Stepwise mutation of a minibinder against Protein yippee-like

The target was Protein yippee-like from Mesangiospermae, with the sequence: MPSLASELRRPNPSLGRRKGRSRSPVARRDGWAAAMEGSVGLPRVYSCSNCGNHVCLHDDIISKSFHGTHGRAFLFSHGRNIVMGPKQDRLLMTGIHTVADAYCRDCGEVLGWRYERAYEETQRYKEGKFVFEKIKIVKENW

The starting minibinder had 64 residues: QKKNGKYKLKFKFDGKPIDFYSKSKEDLIKIQEELKKIAKKYLKENGYDVNGAEAGIQFSIIPL

Predicted structure:
Amino acid sequence: MPSLASELRRPNPSLGRRKGRSRSPVARRDGWAAAMEGSVGLPRVYSCSNCGNHVCLHDDIISKSFHGTHGRAFLFSHGRNIVMGPKQDRLLMTGIHTVADAYCRDCGEVLGWRYERAYEETQRYKEGKFVFEKIKIVKENW
Amino acid sequence: QKKNGKYKLKFKFDGKPIDFYSKSKEDLIKIQEELKKIAKKYLKENGYDVNGAEAGIQFSIIPL
């Protein structure tokens, strides 16, 4: 399992302890006890709004200004506990993209999509990134 | 009728479908470009990145 920042967990403010105080940033990022003081060293997690599955991290946000199916959506560098759907080409305002819908692994709710390919050079920064719709995710205890 | 060459422009905005019909594919392409301008204005006015105009704003021209 990756570091604490990549570990999905249930919300509880009292779980924010860290181990060690003057150790390397990696050691402070673990779920060591000292991180429990609220959010010190613990990642800010977003959960699936339907079932609570941990699906992405606040620190992975690239943009908060995207527009999805139901309004505001955020662009993330990573998604977790997600099942990818089939690749589909879509003609968007910025040109043709290949995308795949991203489903919550636990409940199957569609949360957004992953950009598989962008055909316009100016759009390629989106490749490999996830869009999660704001209404499909909730902050986990933060 | 499908054989008379009719085309449909499907435009979906914020979940609401709006369809345009024409015998001229070129006319629908012109309508699509005008809708893109309107959508870009909406996105800018509401604080969205136009590069992030995704599944809520879609276009397709299909033969009927």
């Amino acid at each position: 399992m990756p570091s604490l920042a990549s570990e999905l967990r249930r919300p509880n403010p009292s779980l924010g302890r860290r181990k060690g105080r003057s150790r390397s940033p990696v050691a402070r990022r673990d779920g060591w006890a000292a991180a429990m003081e609220g959010s010190v060293g613990l990642p800010r997690v977003y959960s699936c709004s339907n079932c609570g599955n941990h699906v992405c991290l606040h620190d992975d946000i690239i943009s908060k200004s995207f527009h999805g199916t139901h309004g505001r959506a955020f662009l993330f560098s990573h998604g977790r506990n997600i099942v990818m759907g089939p690749k589909q080409d879509r003609l968007l305002m910025t040109g043709i993209h290949t995308v795949a819908d991203a489903y919550c692994r636990d409940c199957g709710e569609v949360l957004g999509w992953r950009y598989e390919r962008a055909y316009e050079e100016t759009q390629r920064y989106k490749e490999g990134k996830f869009v999660f719709e704001k209404i499909k995710i909730v902050k986990e205890n933060w | 009728q499908k054989k008379n060459g009719k085309y449909k422009l499907k435009f979906k905005f914020d979940g609401k479908p709006i369809d345009f019909y024409s015998k001229s594919k070129e006319d629908l392409i012109k309508i699509q470009e005008e809708l893109k301008k309107i959508a870009k204005k909406y996105l800018k006015e509401n604080g969205y990145d136009v590069n992030g105009a995704e599944a809520g704003i879609q276009f397709s021209i299909i033969p009927l």

All structures and effects came from computational prediction, and none was measured in a laboratory.

The first step, F59L in the binder's third strand, was predicted to be neutral. Phe59 had rested against target Met93, whereas leucine only grazed Met93 and Leu91. The aromatic ring apparently added little at this stage, and the starting design remained the running best.

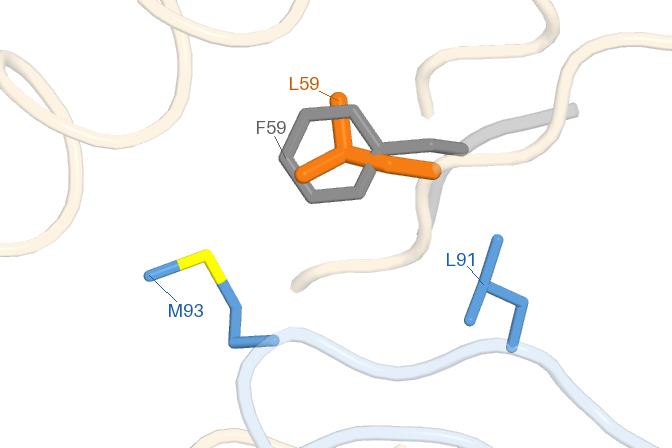
F59L near target Leu91 and Met93, with the old side chain in gray, the new one in orange and target residues in blue. Dashes in these pictures mark polar contacts in a single prediction; the description keeps to bonds found in a majority of the models.

With A55P, in the loop before that strand, predicted affinity was higher, and the mutation was kept. Ala55 had contacted target Trp113, and proline reached Val131 as well. Binder Tyr42 also met target His67, while binder Gln58 gained a hydrogen bond to target Arg90 and contact with Trp113. Proline adds nonpolar surface and restricts the backbone, so it may have both filled a hydrophobic patch and steadied the loop.

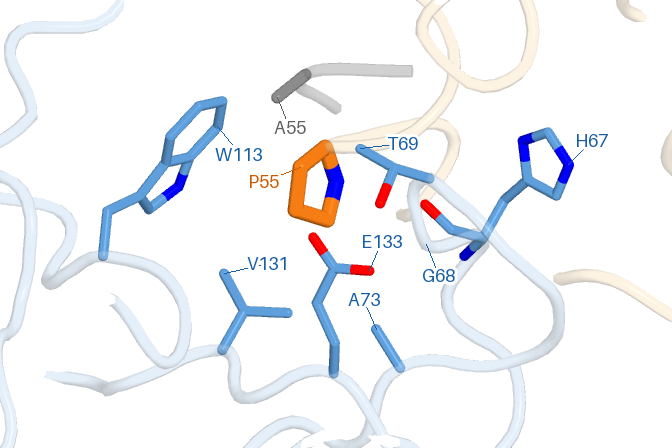
A55P with target residues including Trp113 and Val131.

Y48L, earlier in the same loop, was predicted to be deleterious and was discarded. Tyr48 had lain against target Phe66, His67 and Arg72. Leucine exchanged Phe66 for Ser65, and the backbone of binder Gly47 lost its hydrogen bond to target Arg72. A broad ring probably suited this aromatic and cationic surface better than a shorter, branched chain.

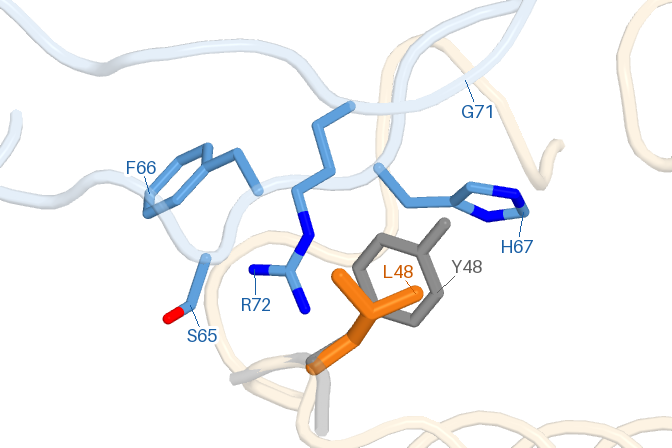
Y48L beside target Ser65, Phe66, His67 and Arg72.

The loop variant N51Q was predicted to bind more weakly than the running best. Glutamine preserved the hydrogen bond to target Gln123 and the backbone bond to target Lys126, but lacked asparagine's packing against Gln123. The extra methylene may have spoiled a close fit, and Asn51 stayed.

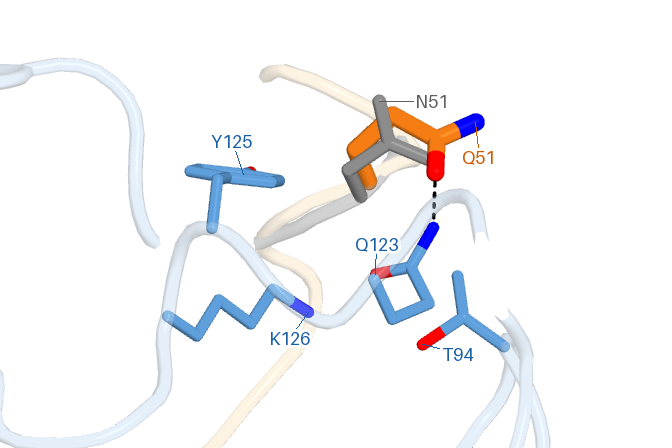
N51Q near target Gln123, Tyr125 and Lys126.

In another binder loop, D14I lowered predicted affinity and was dropped. Asp14 had formed a hydrogen bond with target His67, which the nonpolar isoleucine could only lean against. Binder Tyr42 and Gly56 also lost their contact and backbone bond, respectively, with His67, and binder Pro55 traded target Val131 for Gly68. A polar partner for His67 thus seemed to help organize the surrounding interface.

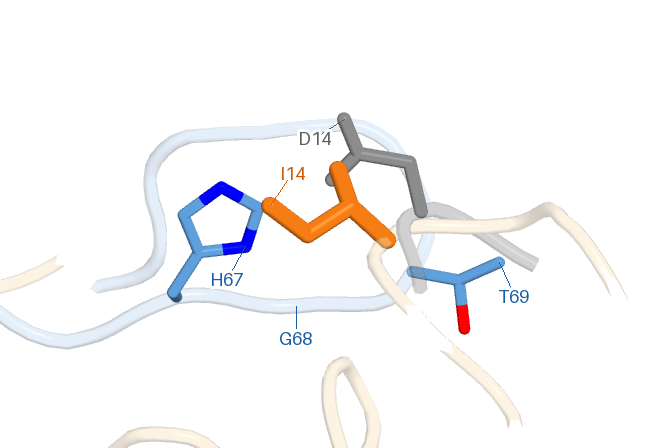
D14I beside target His67, Gly68 and Thr69.

At the same position, D14Q was predicted to be beneficial and entered the running best. Glutamine bonded to target His67 as aspartate had, so the contacts alone did not explain the gain. Its longer, uncharged side chain may have offered better geometry or cost less to remove from water.

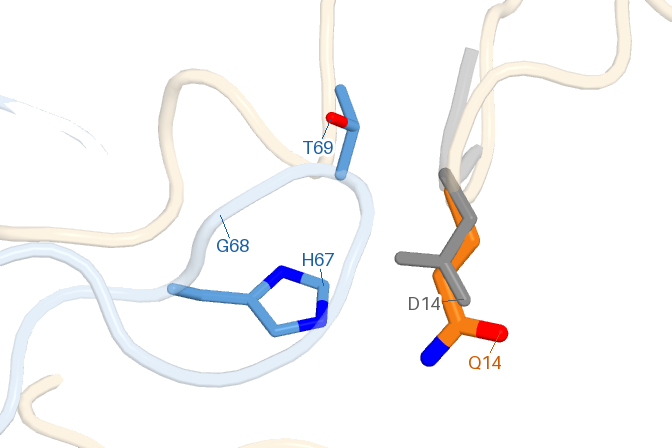
D14Q beside target His67, Gly68 and Thr69.

The loop mutation G52S made the design less likely to bind, by the model, and was not retained. Serine kept glycine's backbone bond with target His67 and added contact with Phe66. However, neighboring binder Asn51 lost both its bond and its packing with target Gln123, touching Thr94 instead. Making room for even a small side chain appeared to displace a useful neighbor.

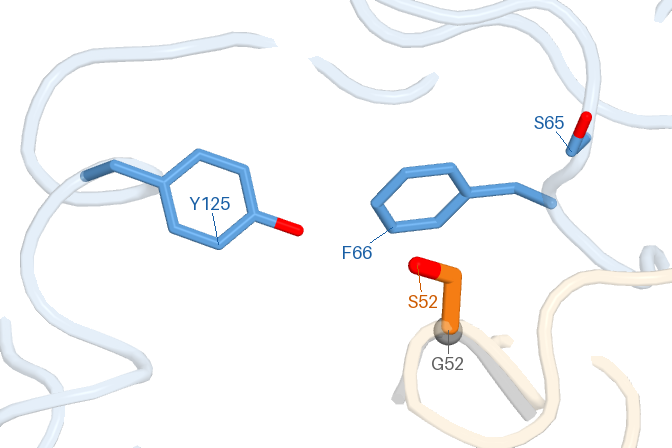
G52S near target Ser65, Phe66 and Tyr125, with the old binder superimposed on the new pose.

Predicted affinity was lower with Q14H, so Gln14 remained. Histidine still formed a hydrogen bond with target His67 and added packing against His67 and Thr69. These contacts did not account for the decline, although a rigid ring might have accommodated the bond less comfortably than a flexible amide.

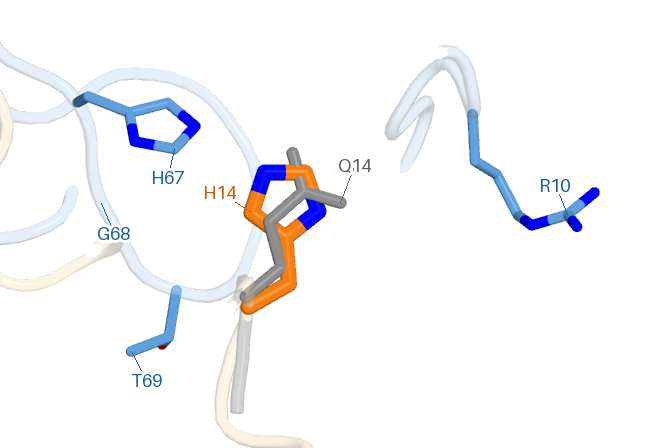
Q14H near target His67 and Thr69, with the old binder superimposed on the new pose.

The paired loop mutations Y48Q/G56H were predicted to be strongly deleterious and were rejected. Tyr48 had covered target Phe66, His67 and Arg72, and Gly56 had bonded to the His67 backbone, but the variant could not be placed reliably on the target. Removal of the ring, crowding at the glycine site or both could have been responsible.

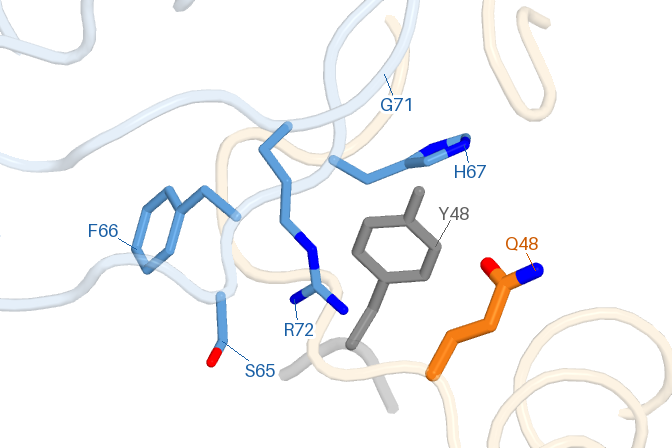
Y48Q near target Phe66, His67 and Arg72, with the variant superimposed on the earlier design's pose.

E54I, in the same loop, gave a much lower predicted affinity and was set aside. In the running best, Glu54 lay against target Leu92 and Trp113 and formed a hydrogen bond with the Met93 backbone. No dependable binding arrangement emerged for isoleucine. Despite its hydrophobic neighbors, this position may have needed a polar group or been unable to accept a β-branched side chain.

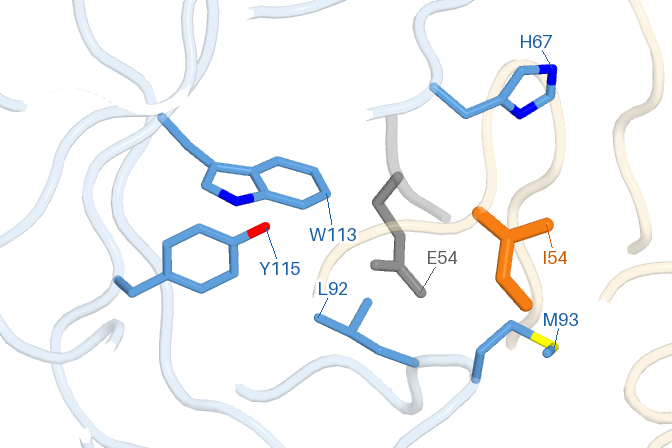
E54I near target Leu92, Met93 and Trp113, with the variant superimposed on the earlier design's pose.

The Y42W/E54S variant was predicted to bind more tightly, and both mutations were carried forward. In the binder's first helix, Trp42 contacted target His67 just as tyrosine had. Ser54 maintained the packing against target Leu92 and Trp113, but bonded to Tyr115 in place of the Met93 backbone. This step alone could not apportion the gain between the larger ring and the smaller polar residue.

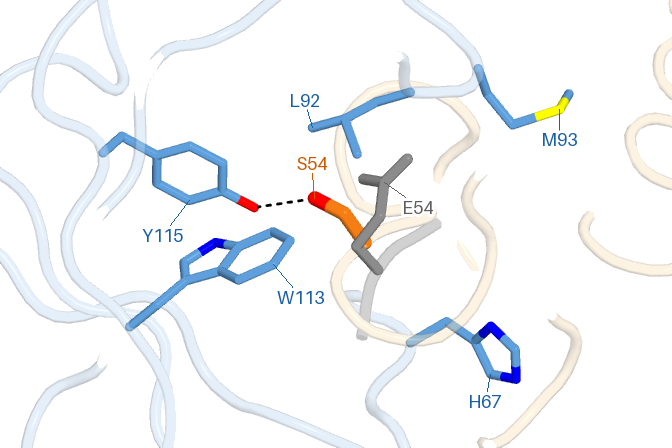
E54S among target Leu92, Met93, Trp113 and Tyr115.

The reversion S54E, with Trp42 left in place, lowered predicted affinity. Glutamate recovered its bond to the target Met93 backbone, the Tyr115 bond disappeared, and packing against Leu92 and Trp113 persisted. This isolated a contribution from Ser54, which was retained. Taken with the isoleucine result, it suggested that a small, uncharged hydroxyl suited the site better than either a carboxylate or a bulky hydrocarbon.

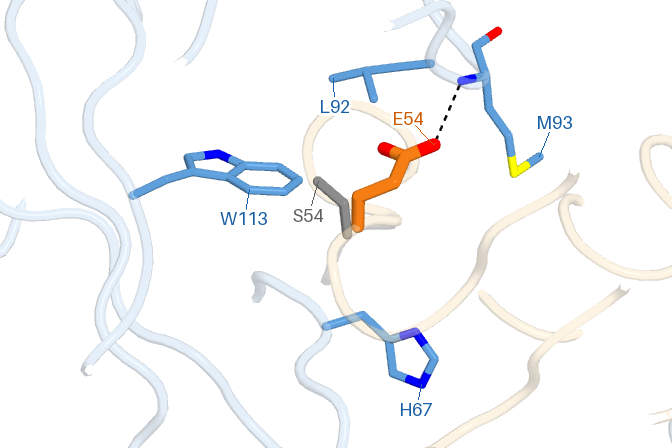
S54E near target Leu92, Met93 and Trp113, with the old binder superimposed on the new pose.

With the loop mutation D49N, the design was far less likely to bind, by the model, and Asp49 was kept. Aspartate had packed against target Ser65 and shared a backbone hydrogen bond with it, whereas asparagine scarcely reached it and the binder shifted. Binder Gly52 lost its bond with target His67, and binder Asn51 exchanged its bonds to target Gln123 and Lys126 for a backbone bond to Gln123. New contacts from binder Ala53 and Ser54 to target Phe66 and Met93, respectively, did not compensate. Since the two side chains are similar in size, the carboxylate may have been maintaining the loop's shape.

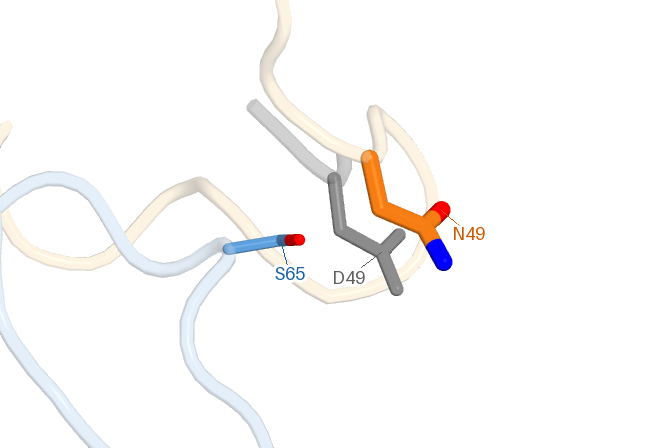
D49N beside target Ser65.

K36V, in the first helix, was predicted to be deleterious and was not adopted. Both lysine and valine contacted target Met93, and binder Lys40 joined them in the variant, so no lost contact explained the result. Valine's weaker preference for helices was one possible cause.

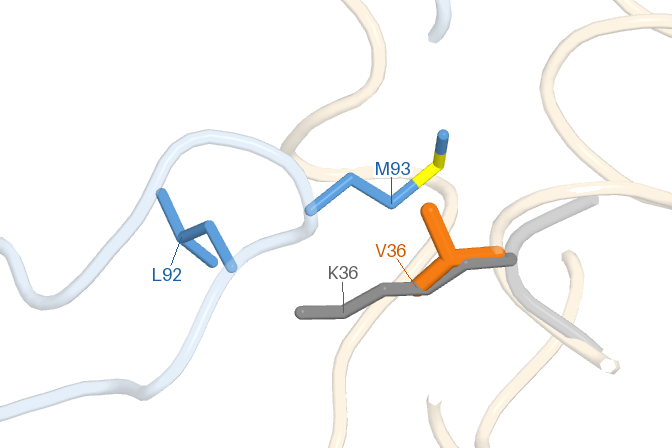
K36V near target Leu92 and Met93.

G15P/A53R altered two binder loops and was predicted to weaken binding greatly, leaving the running best unchanged. Gly15 had only brushed target Thr69, while Ala53 had sat against target Met93. The variant's position on the target was too uncertain to interpret. Proline might have strained its loop, or arginine overfilled the space around alanine, but neither was tested alone.

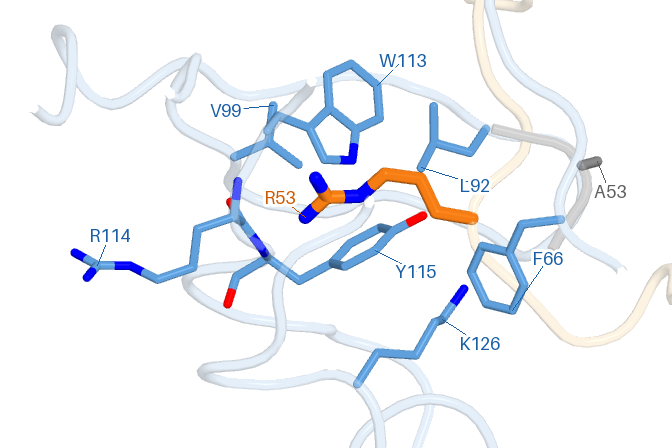
A53R near target Phe66, Trp113, Tyr115 and Lys126, with the variant superimposed on the earlier design's pose.

Q32L, in the first helix, gave a higher predicted affinity and was kept. Glutamine and leucine each made only marginal contact with target Leu91, leaving the reason unclear. Leucine may have stabilized the helix or better matched that nonpolar neighbor.

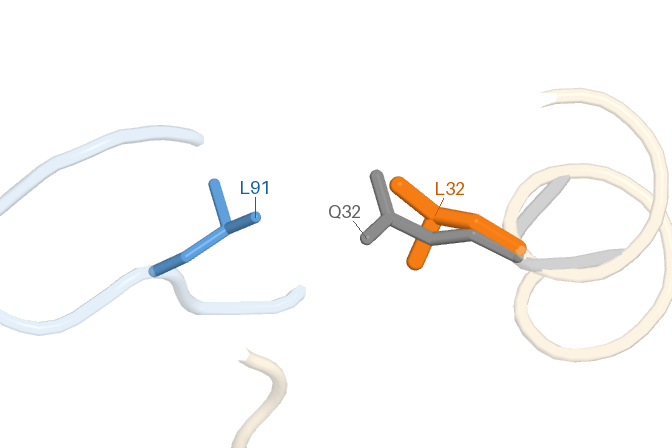
Q32L near target Leu91.

The best design overall carried D14Q/Q32L/Y42W/E54S/A55P, had a confidently modelled interface and was predicted to bind far more tightly than the start. Its sequence was: QKKNGKYKLKFKFQGKPIDFYSKSKEDLIKILEELKKIAKKWLKENGYDVNGASPGIQFSIIPL

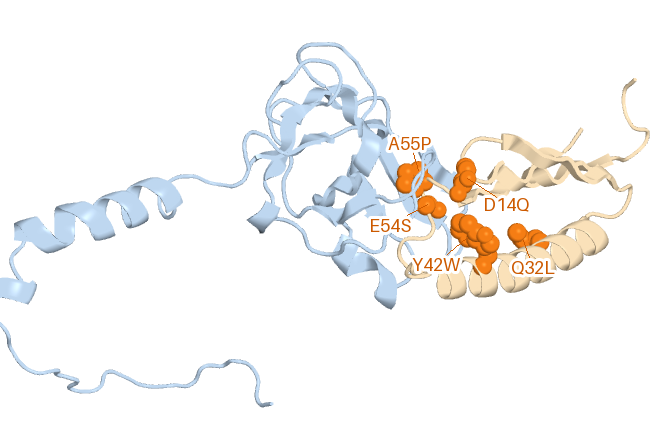
The final complex, with the target in pale blue, the binder in pale orange and side chains that differ from the start as orange spheres.

Taken together, the predictions favored a binder whose segment from Tyr48 to Phe59 engaged both the target loop from Ser65 to Arg72 and the hydrophobic surface around Leu92, Met93 and Trp113. On the loop side, binder Asp49, Gly52 and Gly56 supplied backbone hydrogen bonds, while Phe13, Trp42, Leu43 and Tyr48 surrounded target His67. The preferred binder side chains there were an aromatic ring at 48, a carboxylate at 49, none at 52 and a flexible, neutral amide at 14. Nearby, the short amide of Asn51 suited target Gln123.

On the hydrophobic side, the predictions favored a small polar residue at binder position 54 and proline at 55, both against target Trp113, with lysine over valine at 36 and leucine over glutamine at 32. Binder Ala39, Val50, Ala53, Ile57 and Phe59 gathered around target Met93, and Gln58 bonded to target Arg90, although most of these positions were never varied. The model disfavored isoleucine at 14 or 54, removal of the charge at 49 and extra bulk at 51 or 52, and added contacts did not by themselves ensure a higher predicted affinity.